The target is a helix-turn-helix protein from Bacillaceae.

Target sequence: MEEKLVFKKSFGKCLRQKRTESKLTLQQLGLKADLDDNYIGKIERGQKIPSVYIFTKLSESLDLNLQYFLHEVKEEMESELSSKKWQRLH

Starting nanobody, numbered sequentially along its chain: QVQLVESGGGMVQPGGSLRLSCAASGFTFIEYVMSWVRRAPGKGPEWVSTISRKLGLTNYADSVKGRFTISRDNAKNTLYLQMNSLKPEDTALYYCAASNVKTQEDHWGQGTQVTVSS

Backbone model:
Amino acid sequence: MEEKLVFKKSFGKCLRQKRTESKLTLQQLGLKADLDDNYIGKIERGQKIPSVYIFTKLSESLDLNLQYFLHEVKEEMESELSSKKWQRLH
Amino acid sequence: QVQLVESGGGMVQPGGSLRLSCAASGFTFIEYVMSWVRRAPGKGPEWVSTISRKLGLTNYADSVKGRFTISRDNAKNTLYLQMNSLKPEDTALYYCAASNVKTQEDHWGQGTQVTVSS
């Protein structure tokens, strides 16, 4: 599996988790961050990777530390790789 | 000596609950991604759930989402699986698995039997 695909999925999952923990809808986050809610949705589904600028706006809106969030993404990537290993057992 | 020892299995009726535990020793638990894998009678292994090392980020197979909750206590070197709303198709031998992505070391337990029948 391509590493970039795993990163996109993991990034999106972590972002969605932070948004739902903040009790914000995609529309509410879009308004708060001055971003298109459809675009945020694509990021959460692993279809897009935001620029550093866009990620900064999302991080401010969700009150996230950038470095800490990316550490979470790395941990999720480890979990994704491990789960795929076990899914191949038959 | 590396050990993973599962416990908490047993017989329950459909709709019941069980909590599995996996006690780990002989390795640095917090450095391992932990998973539950199950093997139903006459079938190959099926991945159930995975939890990240420190942050506790979780993933679940579609068949168990909303019913099972994986957790870990890094201070006690223990992995858990809370199983609710159990179904006959959840009947299996449940294994604890540990994986270190950097070293590619994997460890397995011996399994604990879960049987769901009326």

Every structure and binding outcome here is a computed prediction, not a measurement.

## Arginine at 55

Gain, loss or no change from the binder mutation L55→R? A predicted loss. In the starting design, our reference for now, this CDR2 leucine rests against target E72 and E75 and makes a backbone hydrogen bond to E75. Arginine might seem to suit those acidic neighbors, but the variant has no reliable bound pose to explain the result.

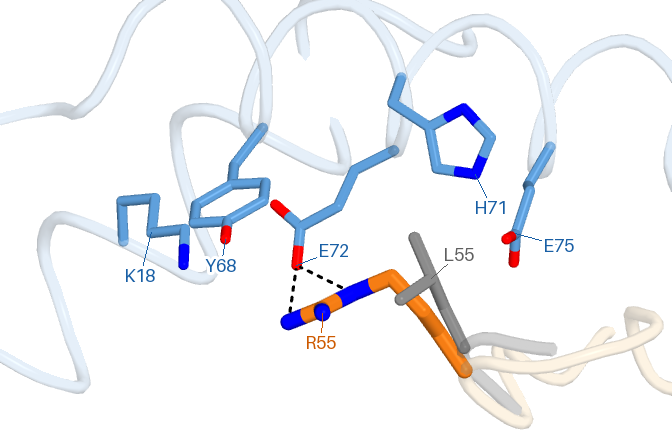
L55→R near target Y68, H71, E72 and E75, with the old side chain gray, the new one orange and target residues blue. Here and below, any dashes link polar atoms that lie close in one sampled model; the text follows the consensus of the predictions, so the two can differ.

## Arginine at 57

Is binding diminished in the L57→R variant? No; it is predicted to be enhanced. Leucine at this CDR2 position only leans on target E76. Arginine forms salt bridges with target E72 and E76, lies against E75, and adds a hydrogen bond to Q17 and a backbone one to S79. Matching the acidic patch probably outweighs a lost backbone bond between binder T58 and target K13. This variant becomes the reference.

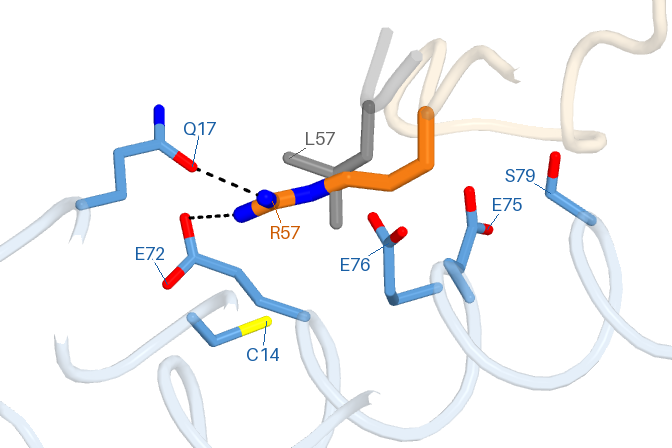
L57→R among target Q17, E72, E75, E76 and S79.

## Alanine at 106

Would you call D106→A a gain or a loss? Seemingly a loss, as modelled. The CDR3 aspartate pairs with target K85 and touches W86. Alanine keeps the W86 contact but cannot form the salt bridge, a likely cause, although contacts also shift at binder R53 and N59.

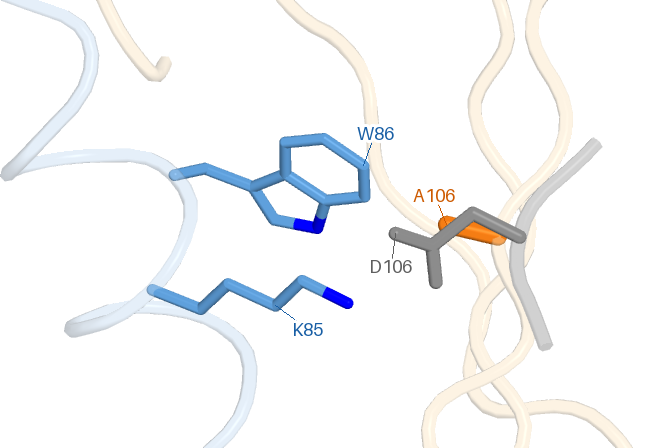
D106→A beside target K85 and W86.

## Tryptophan at 99

Does S99→W weaken or strengthen binding? Neither; predicted binding is steady. In CDR3, serine's hydrogen bond to target K85 gives way to a broad ring against L81, S82 and K85, while binder V33 and R53 lose some contact with target E78. The changes may cancel, and the reference keeps serine.

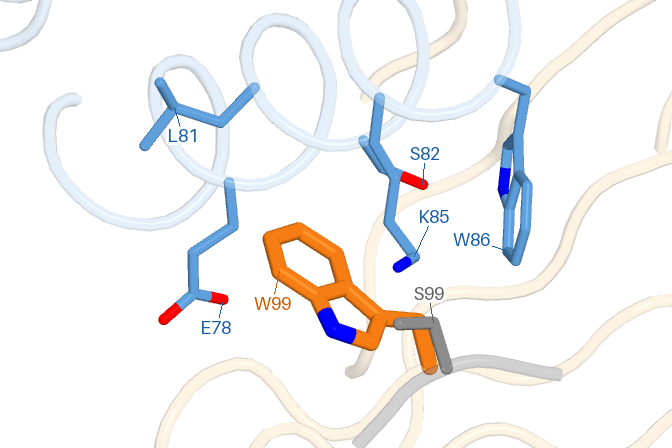
S99→W beside target L81, S82 and K85.

## Arginine at 54

If we make K54→R, do we lose affinity? No, predicted affinity is kept. Either residue at this CDR2 position makes only a backbone hydrogen bond to target E75, so exchanging positive side chains seems to matter little. Lysine stays.

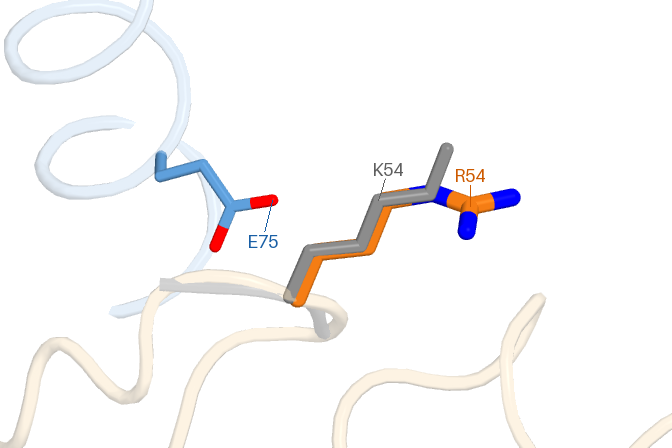
K54→R next to target E75.

## Positions 54 and 101

Gain, loss or no change from K54→R with V101→Y? A computed loss. Binder position 54 keeps its backbone bond, and the CDR3 tyrosine extends valine's contact with target E78 to L81. Binder R53, however, loses its packing and backbone bond with E78. Since K54→R alone is neutral, tyrosine is the likelier cause, but the contacts leave the reason open: the same R53 losses accompany S99→W without a net cost.

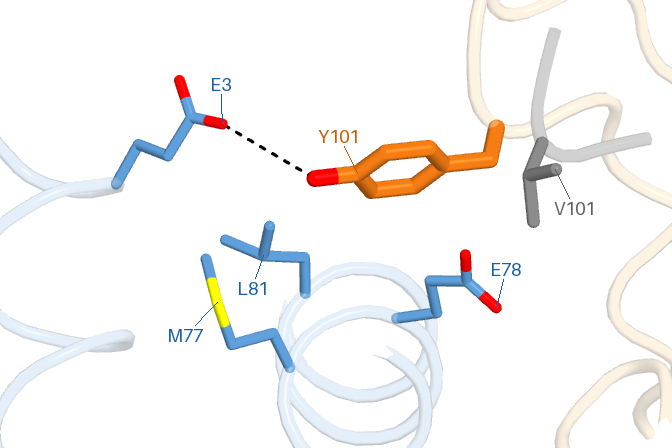
V101→Y near target M77, E78 and L81.

## Positions 35 and 55

Is binding diminished when S35→R joins L55→H? Yes, greatly diminished in the prediction, with no dependable pose. In the reference, S35 of CDR1 hydrogen-bonds to target W86, and binder L55 nestles among target Y68, H71, E72 and E75. Arginine may crowd the tryptophan, and the more polar histidine may fit poorly, but their effects cannot be separated.

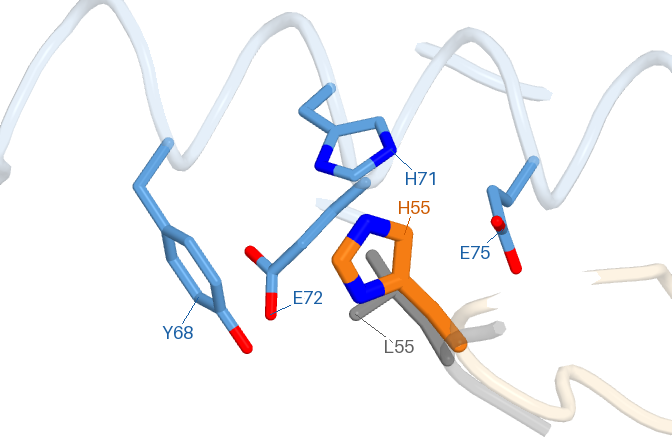
L55→H, laid onto the reference pose, with target Y68, H71, E72 and E75.

## Valine at 57

In your view, is R57→V a gain or a loss? Seemingly a large loss, by prediction. Short, uncharged valine cannot reproduce arginine's salt bridges to target E72 and E76 or its hydrogen bond to Q17. That may be why the variant finds no convincing position on the target.

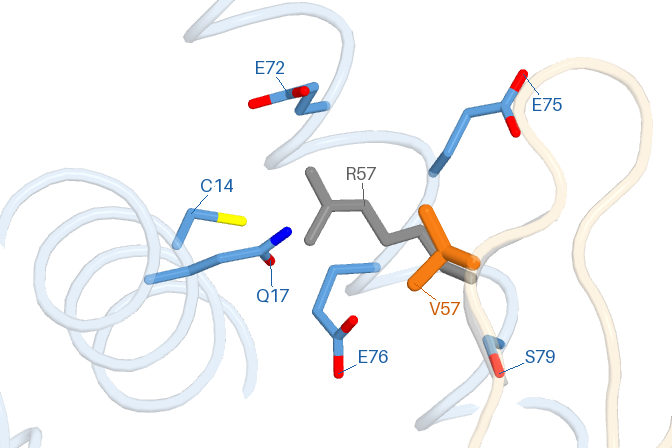
R57→V near target Q17, E72, E75 and E76.

## Alanine at 55

Does L55→A weaken or strengthen binding? It sharply weakens predicted binding and leaves the pose uncertain. A methyl group cannot span target Y68, H71, E72 and E75 as leucine does. Together with the arginine result, this suggests that the site needs both bulk and nonpolar character.

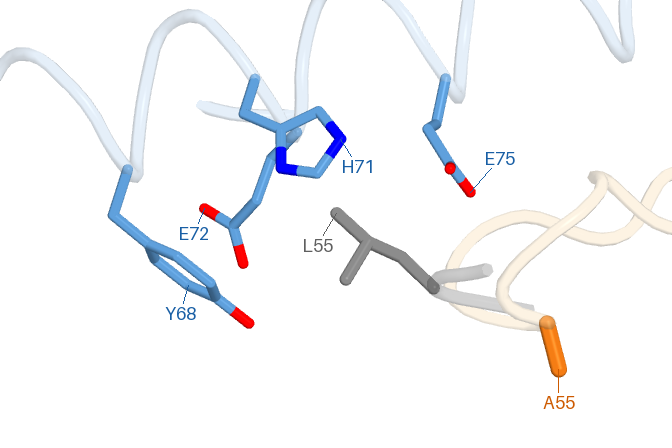
L55→A, laid onto the reference pose, with target Y68, H71, E72 and E75.

## Phenylalanine at 99

If we make S99→F, do we lose affinity? No, computed affinity is about the same. The ring trades serine's hydrogen bond to target K85 for contact with S82, K85 and W86, while binder S35 and R53 give up some contacts. As with tryptophan, extra bulk brings no net benefit, so serine remains.

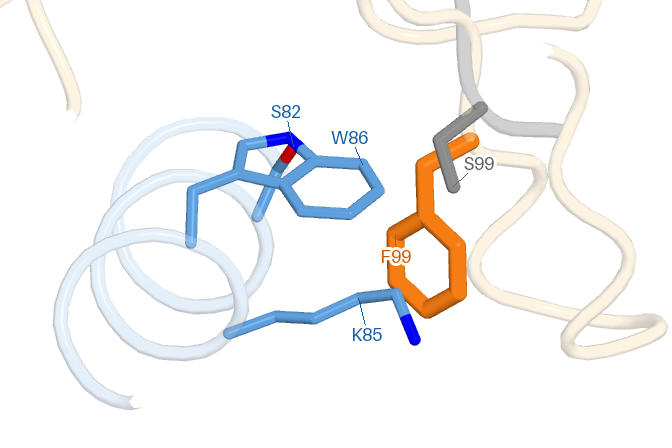
S99→F beside target S82, K85 and W86.

## Leucine at 52

Gain, loss or no change from S52→L? A large predicted loss. This small CDR2 serine sits against target E75 and hydrogen-bonds to it. Leucine removes the hydroxyl and needs more room. Either could matter, but the variant cannot be placed reliably enough to tell.

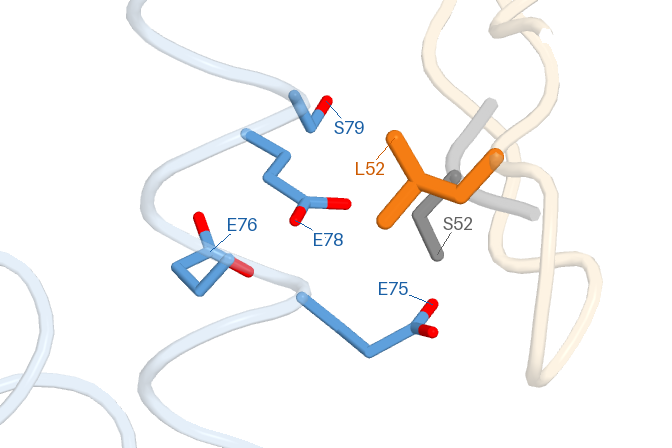
S52→L near target E75, E76, E78 and S79.

## Positions 53 and 58

Is binding diminished in the variant with R53→Q and T58→N? No; it is predicted to be greatly enhanced. Both mutations lie in CDR2. Glutamine makes a hydrogen bond to target E78 in place of arginine's salt bridge, packing and backbone bond. Threonine only grazes target K13 and S79, and asparagine has no lasting contact.

These sparser contacts do not explain the gain, and neither mutation can be credited alone. Both join R57 in the new reference.

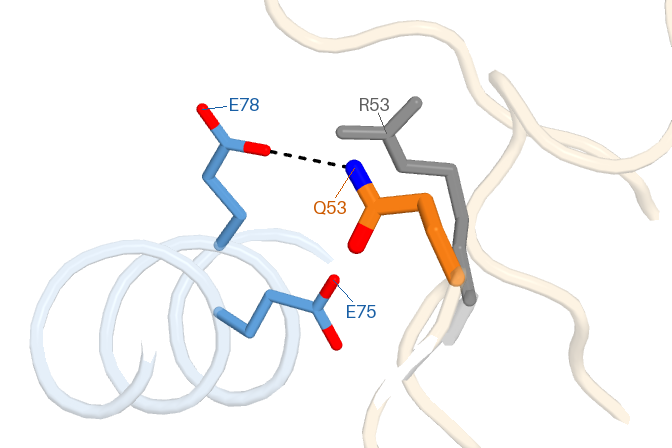
R53→Q beside target E75 and E78.

## Asparagine at 55

Would you judge L55→N a gain or a loss? Seemingly a heavy loss, as computed. Asparagine keeps the contact and backbone bond with target E75 but lets go of Y68, H71 and E72. Since it is polar and only somewhat smaller than leucine, this again points to the value of leucine's nonpolar surface.

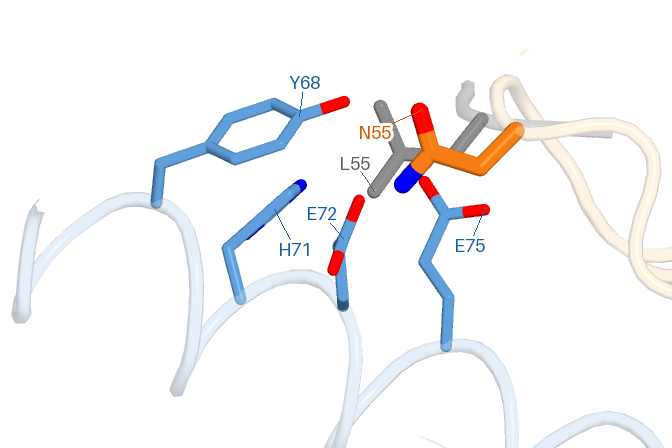
L55→N near target Y68, H71, E72 and E75.

## Tyrosine at 57

Does R57→Y weaken or strengthen binding? It weakens modelled binding severely. Tyrosine lies against target C14, E72 and E76, but the salt bridges and the hydrogen bond to Q17 disappear. Reaching the glutamates apparently is not enough without a positive charge.

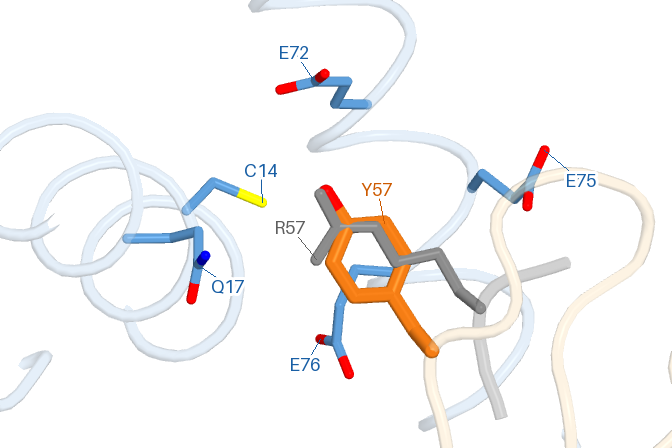
R57→Y among target C14, Q17, E72 and E76.

## Positions 50 and 53

If we make T50→S and Q53→F, do we lose affinity? Yes, expected affinity falls steeply, and no trustworthy pose emerges. In the reference CDR2, T50 touches target S79 and Q53 hydrogen-bonds to target E78. Serine drops a methyl group, and phenylalanine's ring cannot make that bond. Either or both could be responsible.

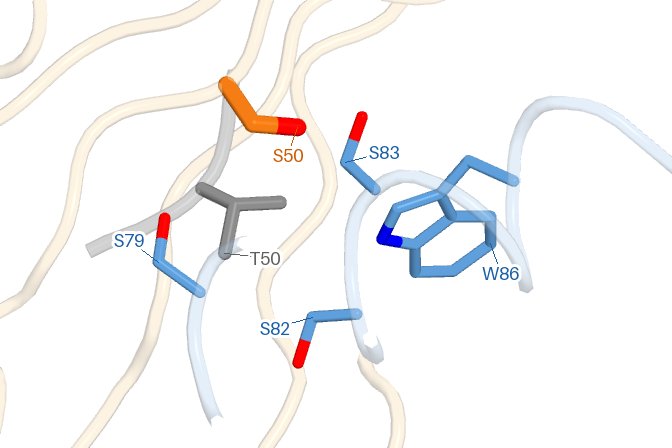
T50→S near target S79, S82, S83 and W86.

## Isoleucine at 57

Gain, loss or no change from R57→I? A large computed loss. Isoleucine retains only a nonpolar contact with target E76, giving up the salt bridges and the links to Q17 and E75. Leucine, valine, tyrosine and isoleucine all trail arginine here, which suggests a need for its charge and reach.

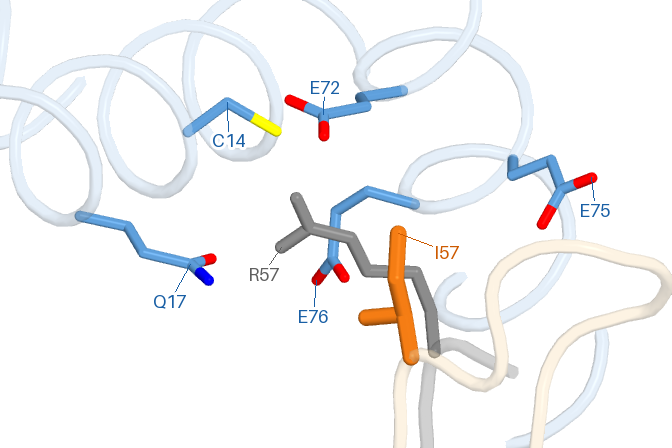
R57→I near target Q17, E72, E75 and E76.

## What the predictions favor

The best design carries R53→Q, L57→R and T58→N. Its predicted binding is far better than that of the start, and its interface is modelled with moderate confidence.

Final sequence: QVQLVESGGGMVQPGGSLRLSCAASGFTFIEYVMSWVRRAPGKGPEWVSTISQKLGRNNYADSVKGRFTISRDNAKNTLYLQMNSLKPEDTALYYCAASNVKTQEDHWGQGTQVTVSS

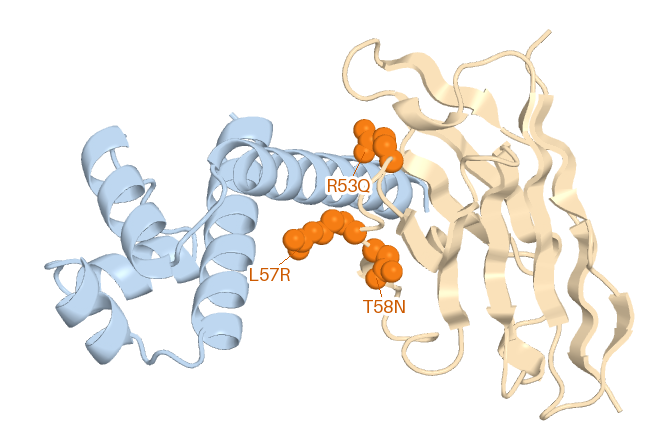
The final complex, with the target pale blue, the binder pale orange and side chains that differ from the start as orange spheres.

Along the target's acidic helical face, the predictions favor a CDR2 with long, positive R57 pairing with target E72 and E76, nonpolar L55 against target Y68 and H71, and small, polar S52 at target E75. They also favor binder Q53 and N58, taken as a pair.

Farther along the helix, they favor acidic binder D106 opposite target K85. Target W86 is surrounded by binder S35, V37, W47, A97 and W108, although none of these is tested alone. Binder position 99 tolerates aromatic rings and position 54 tolerates arginine, without benefit.

The predictions argue against uncharged replacements at binder position 57, tiny, polar or charged ones at 55, leucine at 52 and probably tyrosine at 101. Even on this glutamate-rich surface, they favor added positive charge only in a spot where it forms salt bridges.